Researcher: The target is a bacterial restriction-modification system control element, with this sequence: MGTHSPLIGYLNTSIFTSVKKNKILVQIGENIRVARLKQNLSQEQLSFKAGLDRSYVGGVERGERNIAAVNLIKIAEALNIKPALLLNDVSSHKEK

The starting nanobody, numbered sequentially along its chain, is: EVQLVESGGGLVQAGGSLRLSCVASGIDISLRVLAWYRQPPGNERDWVATIGNRGTYYADSVKGRFTVSRDNAKNTLYLQMNSLEPEDTATYYCWDDPSKIWGQGTLVTVSS

Backbone model:
């Protein structure tokens, strides 16, 4: 009934295929993870500082979520870095 | 169960080299973001290097001297340390971010 309706199941399959090809989200997620590790922070600590849910931050770092611009700013502020640094070397070109 | 075991530390003269190893079990390191940290005597733990899926990342103080790498066949993370300085003296730890596991550490002492 809930998440297993035929339409939801169909969309989930298509979404997974599309997300698997989106290298931009993977690049942003890794930039966030590296910046967090540089500051000796757990995902829980970063989530608390940014005012975001831990599972959301984890999904963003894994490239599974299309991070909203406001949330990117919150993360950069929690890390005390310029938001532009979280977009370093992010490109629409294919990732290796 | 995840376990990380560091080795390769020791006493070395300034300008010398050491290679640290971190053998992992319970995880496959080939697709993980792994890091090296160090804790100088009497100080807090500092980030040294990270190996991720897009490449390697280094603290400014070690760039050009240290190289992080992994051998997927041996499930082992490495830190090659060249041109060592007394300021590199510390206990070195590897870290697996998803499992939140530290190793026990390996002591590196660099004498002048």
């Amino acid at each position: 009934m809930g998440t297993h309706s035929p339409l939801i199941g169909y969309l989930n399959t298509s979404i997974f295929t599309s997300v698997k090809k989106n290298k931009i989200l993977v690049q942003i997620g890794e930039n966030i993870r590296v910046a967090r590790l540089k500051q000796n922070l757990s995902q829980e600590q970063l989530s608390f500082k940014a005012g975001l849910d831990r599972s959301y931050v984890g999904g963003v770092e894994r490239g599974e979520r299309n991070i909203a611009a406001v949330n990117l700013i919150k993360i950069a502020e929690a890390l005390n870095i310029k938001p532009a640094l979280l977009l370093n070397d992010v490109s629409s070109h294919k990732e290796k | 169960e995840v376990q990380l075991v560091e080795s390769g530390g020791g006493l070395v003269q300034a300008g010398g080299s050491l290679r640290l190893s971190c053998v992992a079990s319970g995880i496959d390191i080939s697709l993980r973001v792994l890091a090296w940290y160090r804790q100088p005597p009497g100080n807090e733990r500092d980030w040294v290097a990270t190996i991720g899926n897009r490449g390697t990342y280094y603290a400014d103080s070690v760039k050009g001297r240290f190289t992080v790498s992994r051998d997927n066949a041996k499930n082992t993370l490495y830190l090659q340390m060249n041109s060592l300085e007394p300021e590199d003296t510390a206990t070195y730890y590897c870290w697996d971010d998803p499992s939140k596991i530290w190793g026990q550490g390996t002591l590196v002492t660099v004498s002048s």

Modeller: All structures and binding effects here are computed rather than measured, and could be mistaken.

Researcher: What's the binding verdict on changing the binder's asparagine 53 to leucine and lysine 100 to glutamate?

Modeller: Favorable: stronger predicted binding, so this design becomes the parent for further substitutions. In CDR2, Leu53 keeps the backbone hydrogen bond to target Glu30. In CDR3, Lys100 only grazed the target, whereas Glu100 lies against its Ser42 and forms a salt bridge with its Arg54, despite the like-charged Glu44 nearby. That bridge may explain the gain, but neither substitution is isolated.

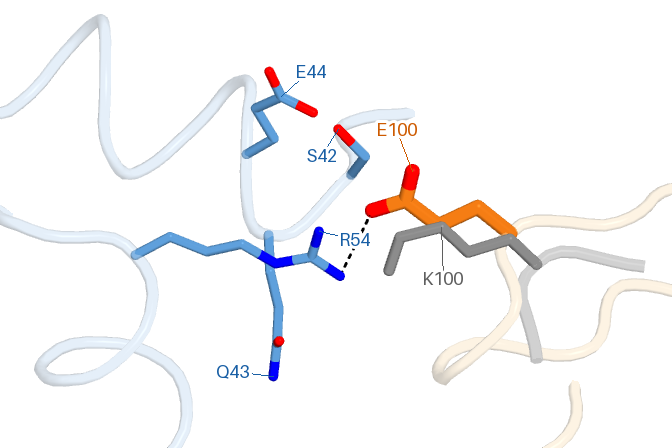
Lysine 100 to glutamate near Ser42, Glu44 and Arg54, with the old side chain gray, the new one orange and target residues blue. The close-ups each come from a single predicted structure, whose polar contacts are dashed; only those that persist from model to model count as bonds in the text.

Researcher: Would tyrosine 57 to histidine with glutamate 100 to leucine hurt the binder's grip?

Modeller: Yes, predicted binding weakens sharply, with no reliable pose, so the parent stays. Tyr57 in CDR2 hydrogen-bonds to target Glu30 and rests against Val34. Histidine may not reach as far, and leucine cannot form a salt bridge with target Arg54. Either could be responsible.

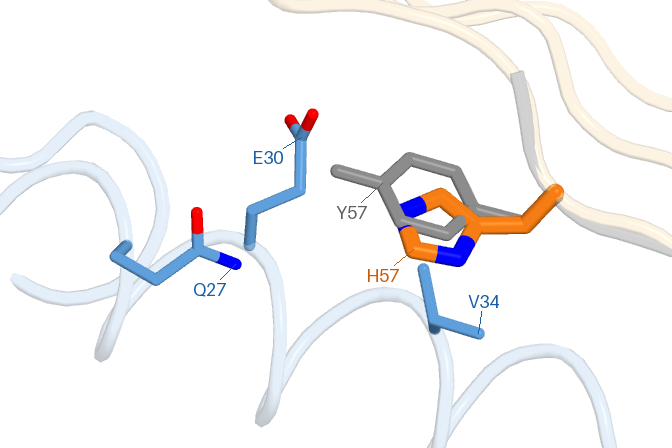
Tyrosine 57 to histidine, overlaid on the parent's pose near target Glu30 and Val34.

Researcher: How does a design with the binder's arginine 54 to valine compare with the parent?

Modeller: It is predicted to bind more tightly and becomes the parent. This CDR2 position loses its hydrogen bond to target Gln27, but valine nestles against Val26 and Glu30 and keeps the backbone bond to Glu30. A compact nonpolar group probably suits this helix surface better than a long, flexible one.

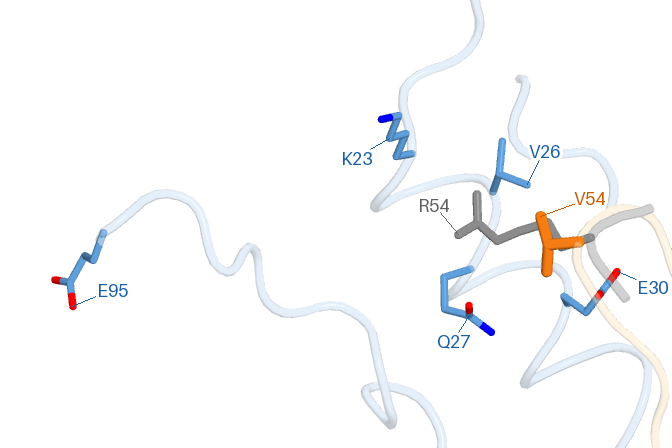
Arginine 54 to valine beside target Val26, Gln27 and Glu30.

Researcher: With valine 33 to glutamate and glycine 55 to asparagine, would the binder hold on more firmly?

Modeller: No, far less firmly in the prediction, and both are dropped. Val33 in CDR1 leans on target Arg33, and the backbone of Gly55 in CDR2 bonds to Glu30. No dependable pose emerges, so I can only suggest that Glu33 brings negative charge too near Glu30, or that asparagine disturbs the loop.

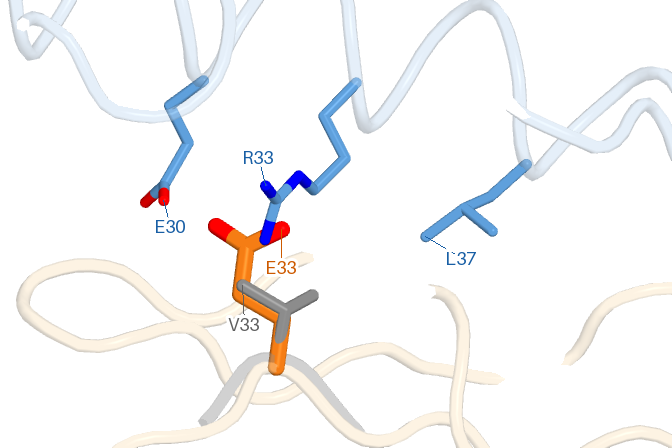
Valine 33 to glutamate, overlaid on the parent's pose near target Glu30, Arg33 and Leu37.

Researcher: What's the verdict on arginine 32 to aspartate?

Modeller: Favorable: stronger computed binding, and it is carried forward. Neither side chain at this CDR1 position touches the target consistently, though framework Tyr37 gains contact with target Leu37. The charge reversal might suit the target's arginine-bearing face, but the contacts don't establish a cause.

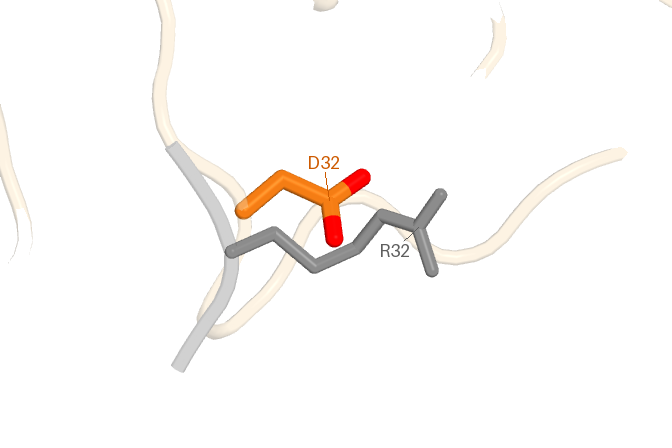
Arginine 32 to aspartate, with no target residue close enough to show.

Researcher: Would aspartate 97 to serine hurt the grip?

Modeller: Yes, severely in the model, which finds no convincing pose, so Asp97 stays. From CDR3 it forms salt bridges with target Arg33 and Arg36. Neutral serine cannot replace those, and they evidently outweigh any repulsion from nearby target Glu61.

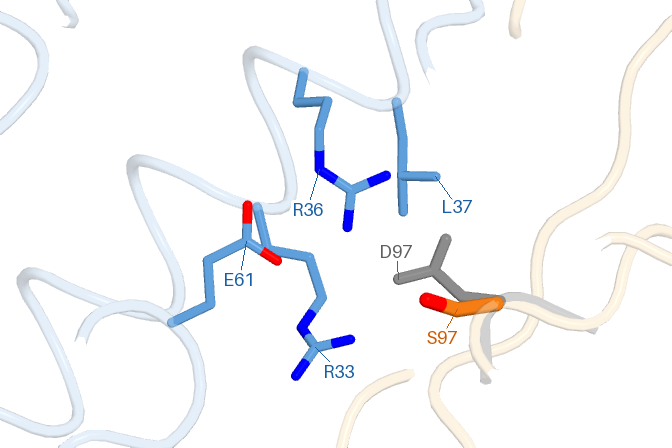
Aspartate 97 to serine, overlaid on the parent's pose near target Arg33, Arg36 and Glu61.

Researcher: Describe how a design with valine 33 to phenylalanine binds compared with the parent.

Modeller: It is expected to bind far more weakly and is set aside. Valine touches target Arg33, while the ring also reaches Glu30, Val34 and Leu37. However, binder Thr50 loses contact with Leu37. The extra bulk probably crowds the interface, so touching more residues need not mean fitting better.

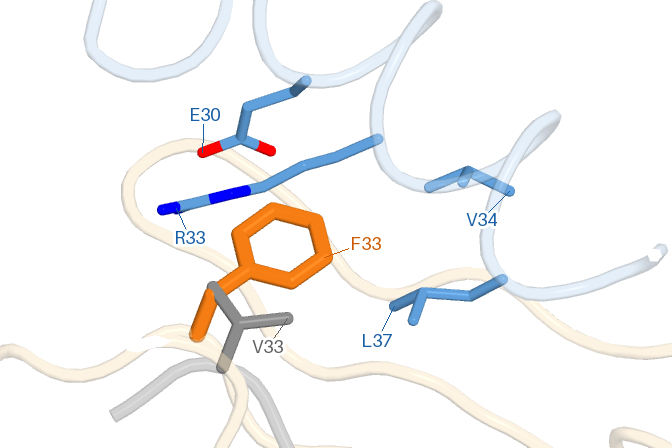
Valine 33 to phenylalanine among target Glu30, Arg33, Val34 and Leu37.

Researcher: Would leucine 53 to tyrosine with valine 54 to isoleucine give a firmer hold?

Modeller: No, the predicted hold is about the same, and the parent remains. Tyr53 adds a hydrogen bond to target Arg33, Ile54 spreads across Val26, Gln27 and Glu30, and both keep their backbone bonds to Glu30. Framework Tyr37 and Trp47 lose packing against target Leu37 and Val34 respectively, perhaps cancelling the gains.

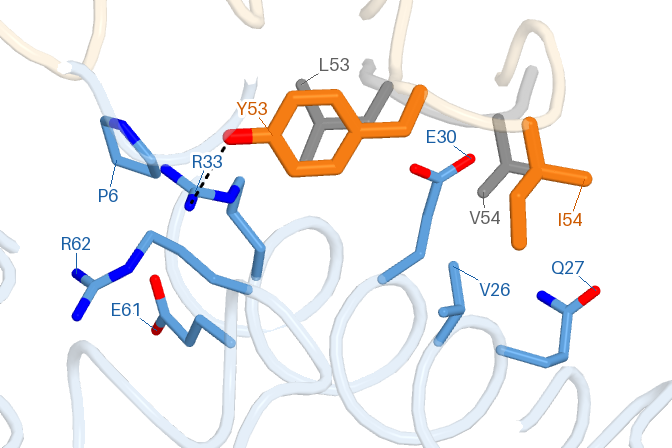
Leucine 53 to tyrosine and valine 54 to isoleucine near target Val26, Gln27, Glu30 and Arg33.

Researcher: What's the verdict on leucine 53 to asparagine with serine 99 to histidine?

Modeller: Favorable: stronger predicted binding, making this the parent. The restored Asn53 bonds to target Glu30 through its backbone, just as leucine did, and position 99 in CDR3 makes no lasting contact either way. Binder Asp97 gains packing against target Leu37, while Tyr37 and Thr50 lose it. These shifts don't clearly explain the gain or single out either substitution.

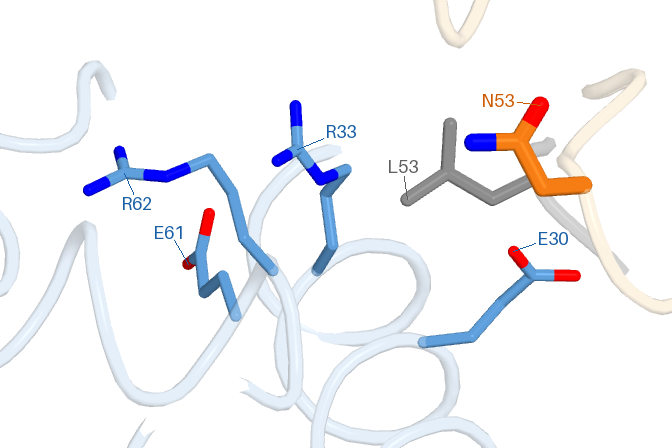
Leucine 53 to asparagine near target Glu30, Arg33, Glu61 and Arg62.

Researcher: Would aspartate 97 to glutamate with glutamate 100 to threonine hurt the grip?

Modeller: Yes, modelled binding falls steeply, and neither is kept. Glu97 still pairs with target Arg33 and Arg36, but its longer chain lies against Arg33 instead of Leu37. Thr100 gives up the salt bridge to target Arg54. Altered geometry, lost charge or both could be to blame.

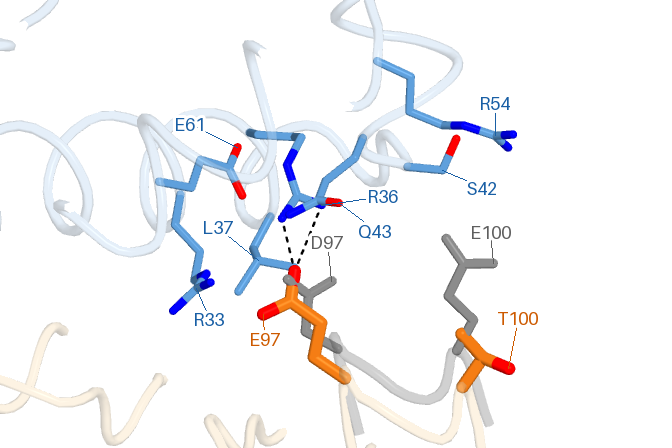
Aspartate 97 to glutamate and glutamate 100 to threonine near target Arg33, Arg36, Leu37 and Arg54.

Researcher: How does glycine 55 to arginine compare with the parent?

Modeller: It is predicted to bind much as the parent does, so glycine stays. Arg55 preserves the backbone bond to target Glu30 and reaches the backbone of Asp89, while binder Trp47 loses contact with target Val34. There seems to be room for a flexible side chain, but no net benefit.

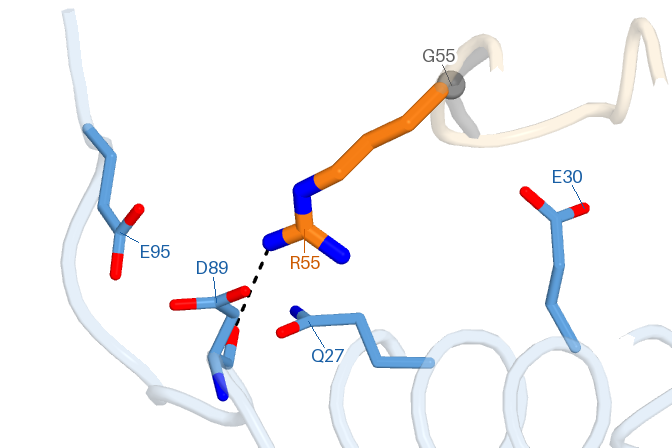
Glycine 55 to arginine near target Gln27, Glu30 and Asp89.

Researcher: With glycine 52 to asparagine and tyrosine 57 to serine, would the binder hold on more firmly?

Modeller: No, much less firmly by prediction, with no trustworthy pose, so the parent stands. Gly52 in CDR2 just brushes target Glu30, and a side chain there might crowd it. Serine is probably too short to reproduce tyrosine's bond to Glu30 or its cover over Val34. The effects can't be separated.

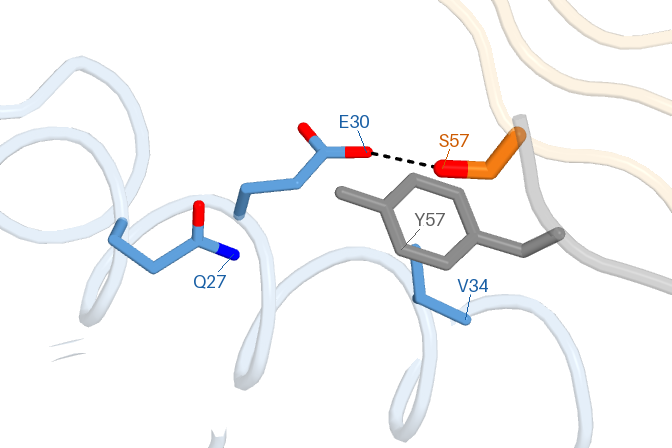
Tyrosine 57 to serine near target Gln27, Glu30 and Val34.

Researcher: What's the verdict on glycine 55 to serine with tyrosine 57 to glutamine?

Modeller: Unfavorable: far weaker predicted binding, and both are discarded. Ser55 adds a side-chain hydrogen bond to target Glu30. Gln57 still touches Val34 but neither bonds to Glu30 nor packs against it. Binder Thr50, Trp95 and Asp97 gain contacts that apparently don't compensate. I suspect the missing tyrosine, though serine may contribute.

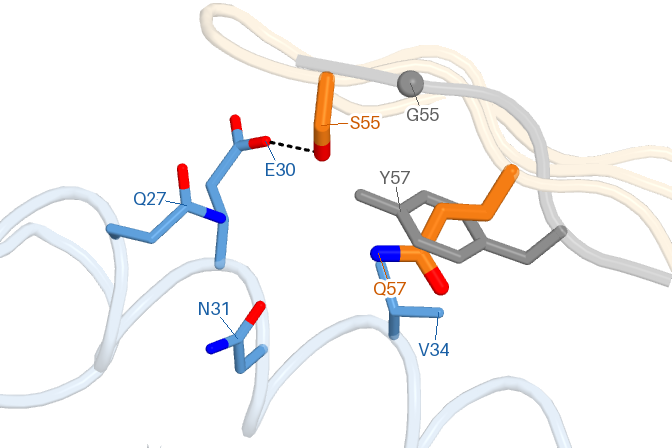
Glycine 55 to serine and tyrosine 57 to glutamine near target Gln27, Glu30, Asn31 and Val34.

Researcher: Would glycine 55 to isoleucine hurt the grip?

Modeller: Yes, greatly in the prediction, with no credible pose, so Gly55 remains. Since arginine is tolerated, size alone is an unlikely cause. Isoleucine branches right beside the backbone and may strain the loop shape that lets this position bond to target Glu30.

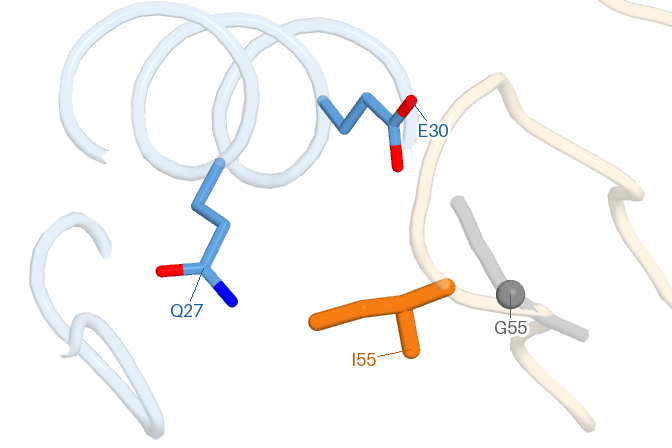
Glycine 55 to isoleucine beside target Gln27 and Glu30.

Researcher: Describe how threonine 50 to aspartate with glutamate 100 to arginine compares with the parent.

Modeller: That design is expected to bind far more weakly, has no settled pose and is dropped. Thr50 in CDR2 skims target Val34 and Leu37, a nonpolar patch ill suited to a charge. Arg100 would face target Arg54 with like charge in place of a salt bridge. Either could do the damage.

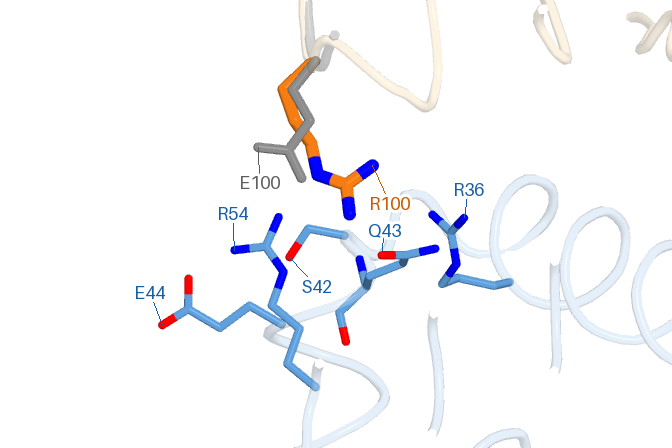
Glutamate 100 to arginine, overlaid on the parent's pose near target Arg36, Glu44 and Arg54.

Researcher: Would asparagine 53 to arginine with aspartate 97 to glutamate give a firmer hold?

Modeller: No, the computed hold is far weaker, and the parent stays. Arg53 keeps the backbone bond to target Glu30 but brings positive charge near Lys21. Glu97 again retains its salt bridges while shifting from target Leu37 onto Arg33. Both designs containing it fare badly, suggesting that length matters here, though it never appears alone.

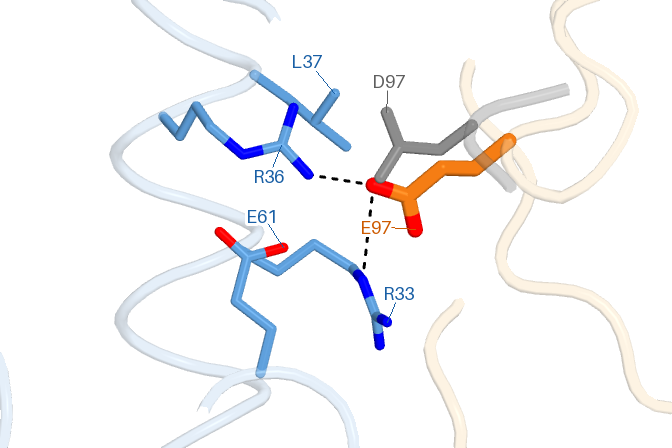
Aspartate 97 to glutamate near target Arg33, Arg36, Leu37 and Glu61.

Researcher: What's the verdict on valine 33 to glycine?

Modeller: Unfavorable: weaker predicted binding, so valine is retained. Without a side chain, the position scarcely reaches target Arg33. Taken with the phenylalanine result, this suggests a space that needs filling, but only by something modest.

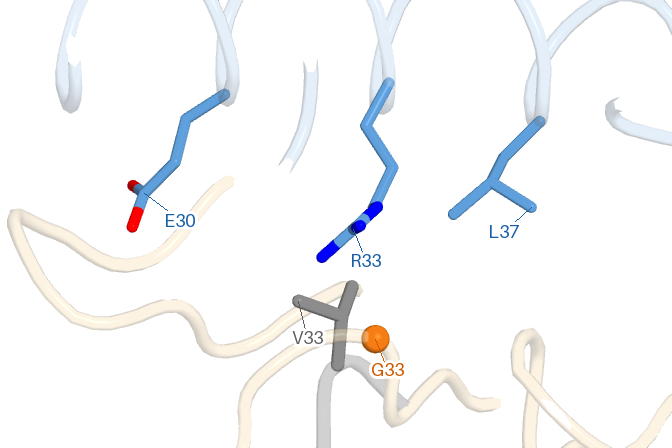
Valine 33 to glycine near target Glu30, Arg33 and Leu37.

Researcher: Would tyrosine 57 to leucine hurt the grip?

Modeller: Yes, predicted binding drops drastically and the pose becomes uncertain, so Tyr57 stays. Leucine is nonpolar enough for target Val34 but has neither the flat ring nor the hydroxyl that bonds to Glu30. As a lone substitution, it directly supports tyrosine's importance.

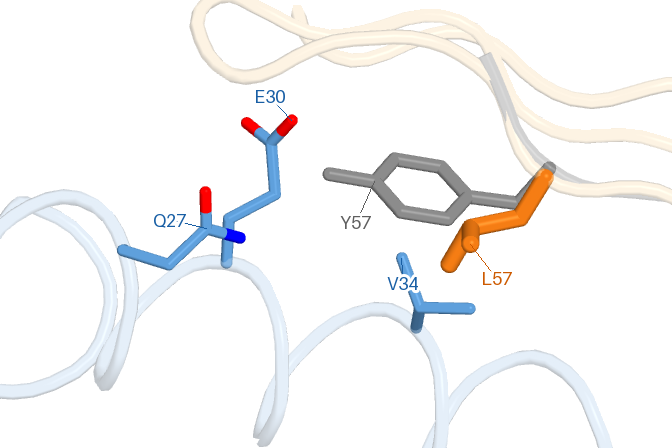
Tyrosine 57 to leucine, overlaid on the parent's pose near target Glu30 and Val34.

Researcher: How does valine 54 to threonine with tyrosine 57 to tryptophan compare with the parent?

Modeller: It is predicted to bind more weakly and is not kept. Thr54 preserves valine's packing and adds hydrogen bonds to target Gln27 and Glu30. Trp57 still covers Glu30 and Val34 but lacks tyrosine's hydrogen bond, and binder Gly55 loses its backbone bond to Glu30. The milder decline than in other designs replacing Tyr57 hints that a large ring helps, though threonine's share is unknown.

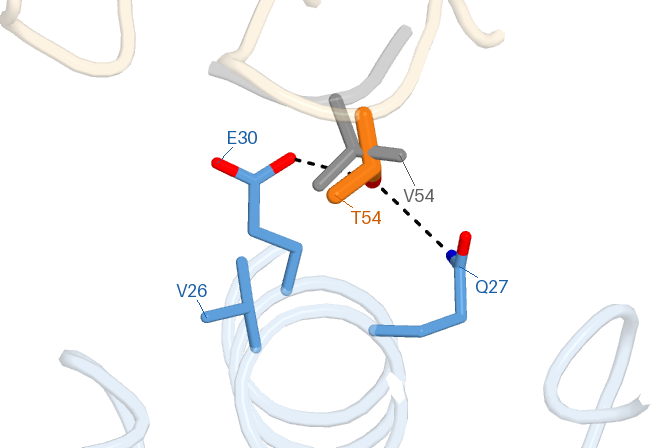
Valine 54 to threonine beside target Val26, Gln27 and Glu30.

Researcher: Which design is best overall, and what does this target want from a binder?

Modeller: The best carries arginine 32 to aspartate, arginine 54 to valine, serine 99 to histidine and lysine 100 to glutamate, with Asn53 restored. It is predicted to bind far better than the start, with a confidently modelled interface. Its sequence is: EVQLVESGGGLVQAGGSLRLSCVASGIDISLDVLAWYRQPPGNERDWVATIGNVGTYYADSVKGRFTVSRDNAKNTLYLQMNSLEPEDTATYYCWDDPHEIWGQGTLVTVSS

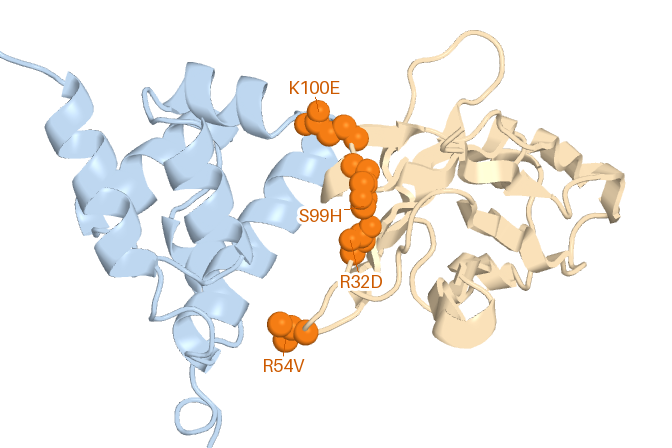
The final complex, with the target pale blue, the binder pale orange and side chains that differ from the start as orange spheres.

Modeller: The predictions favor a CDR2 whose backbone at positions 53 to 55 bonds to target Glu30, with Tyr57 supplying both a hydroxyl for Glu30 and a ring for Val34. Compact nonpolar side chains suit binder position 54, against target Val26, and position 33, against target Arg33. CDR3 does best with acids: Asp97 for target Arg33 and Arg36, and probably Glu100 for target Arg54. Framework Tyr37, Arg45 and Trp47 cover the target's stretch from Val34 to Asn40, though their importance is untested. Asp32 helps without steady contact, while His99's role is unresolved.

The predictions argue against replacing Tyr57, neutralizing or perhaps lengthening Asp97, putting a bulky ring or glycine at 33, and placing isoleucine at 55. Extra contacts alone are a poor guide to predicted binding here.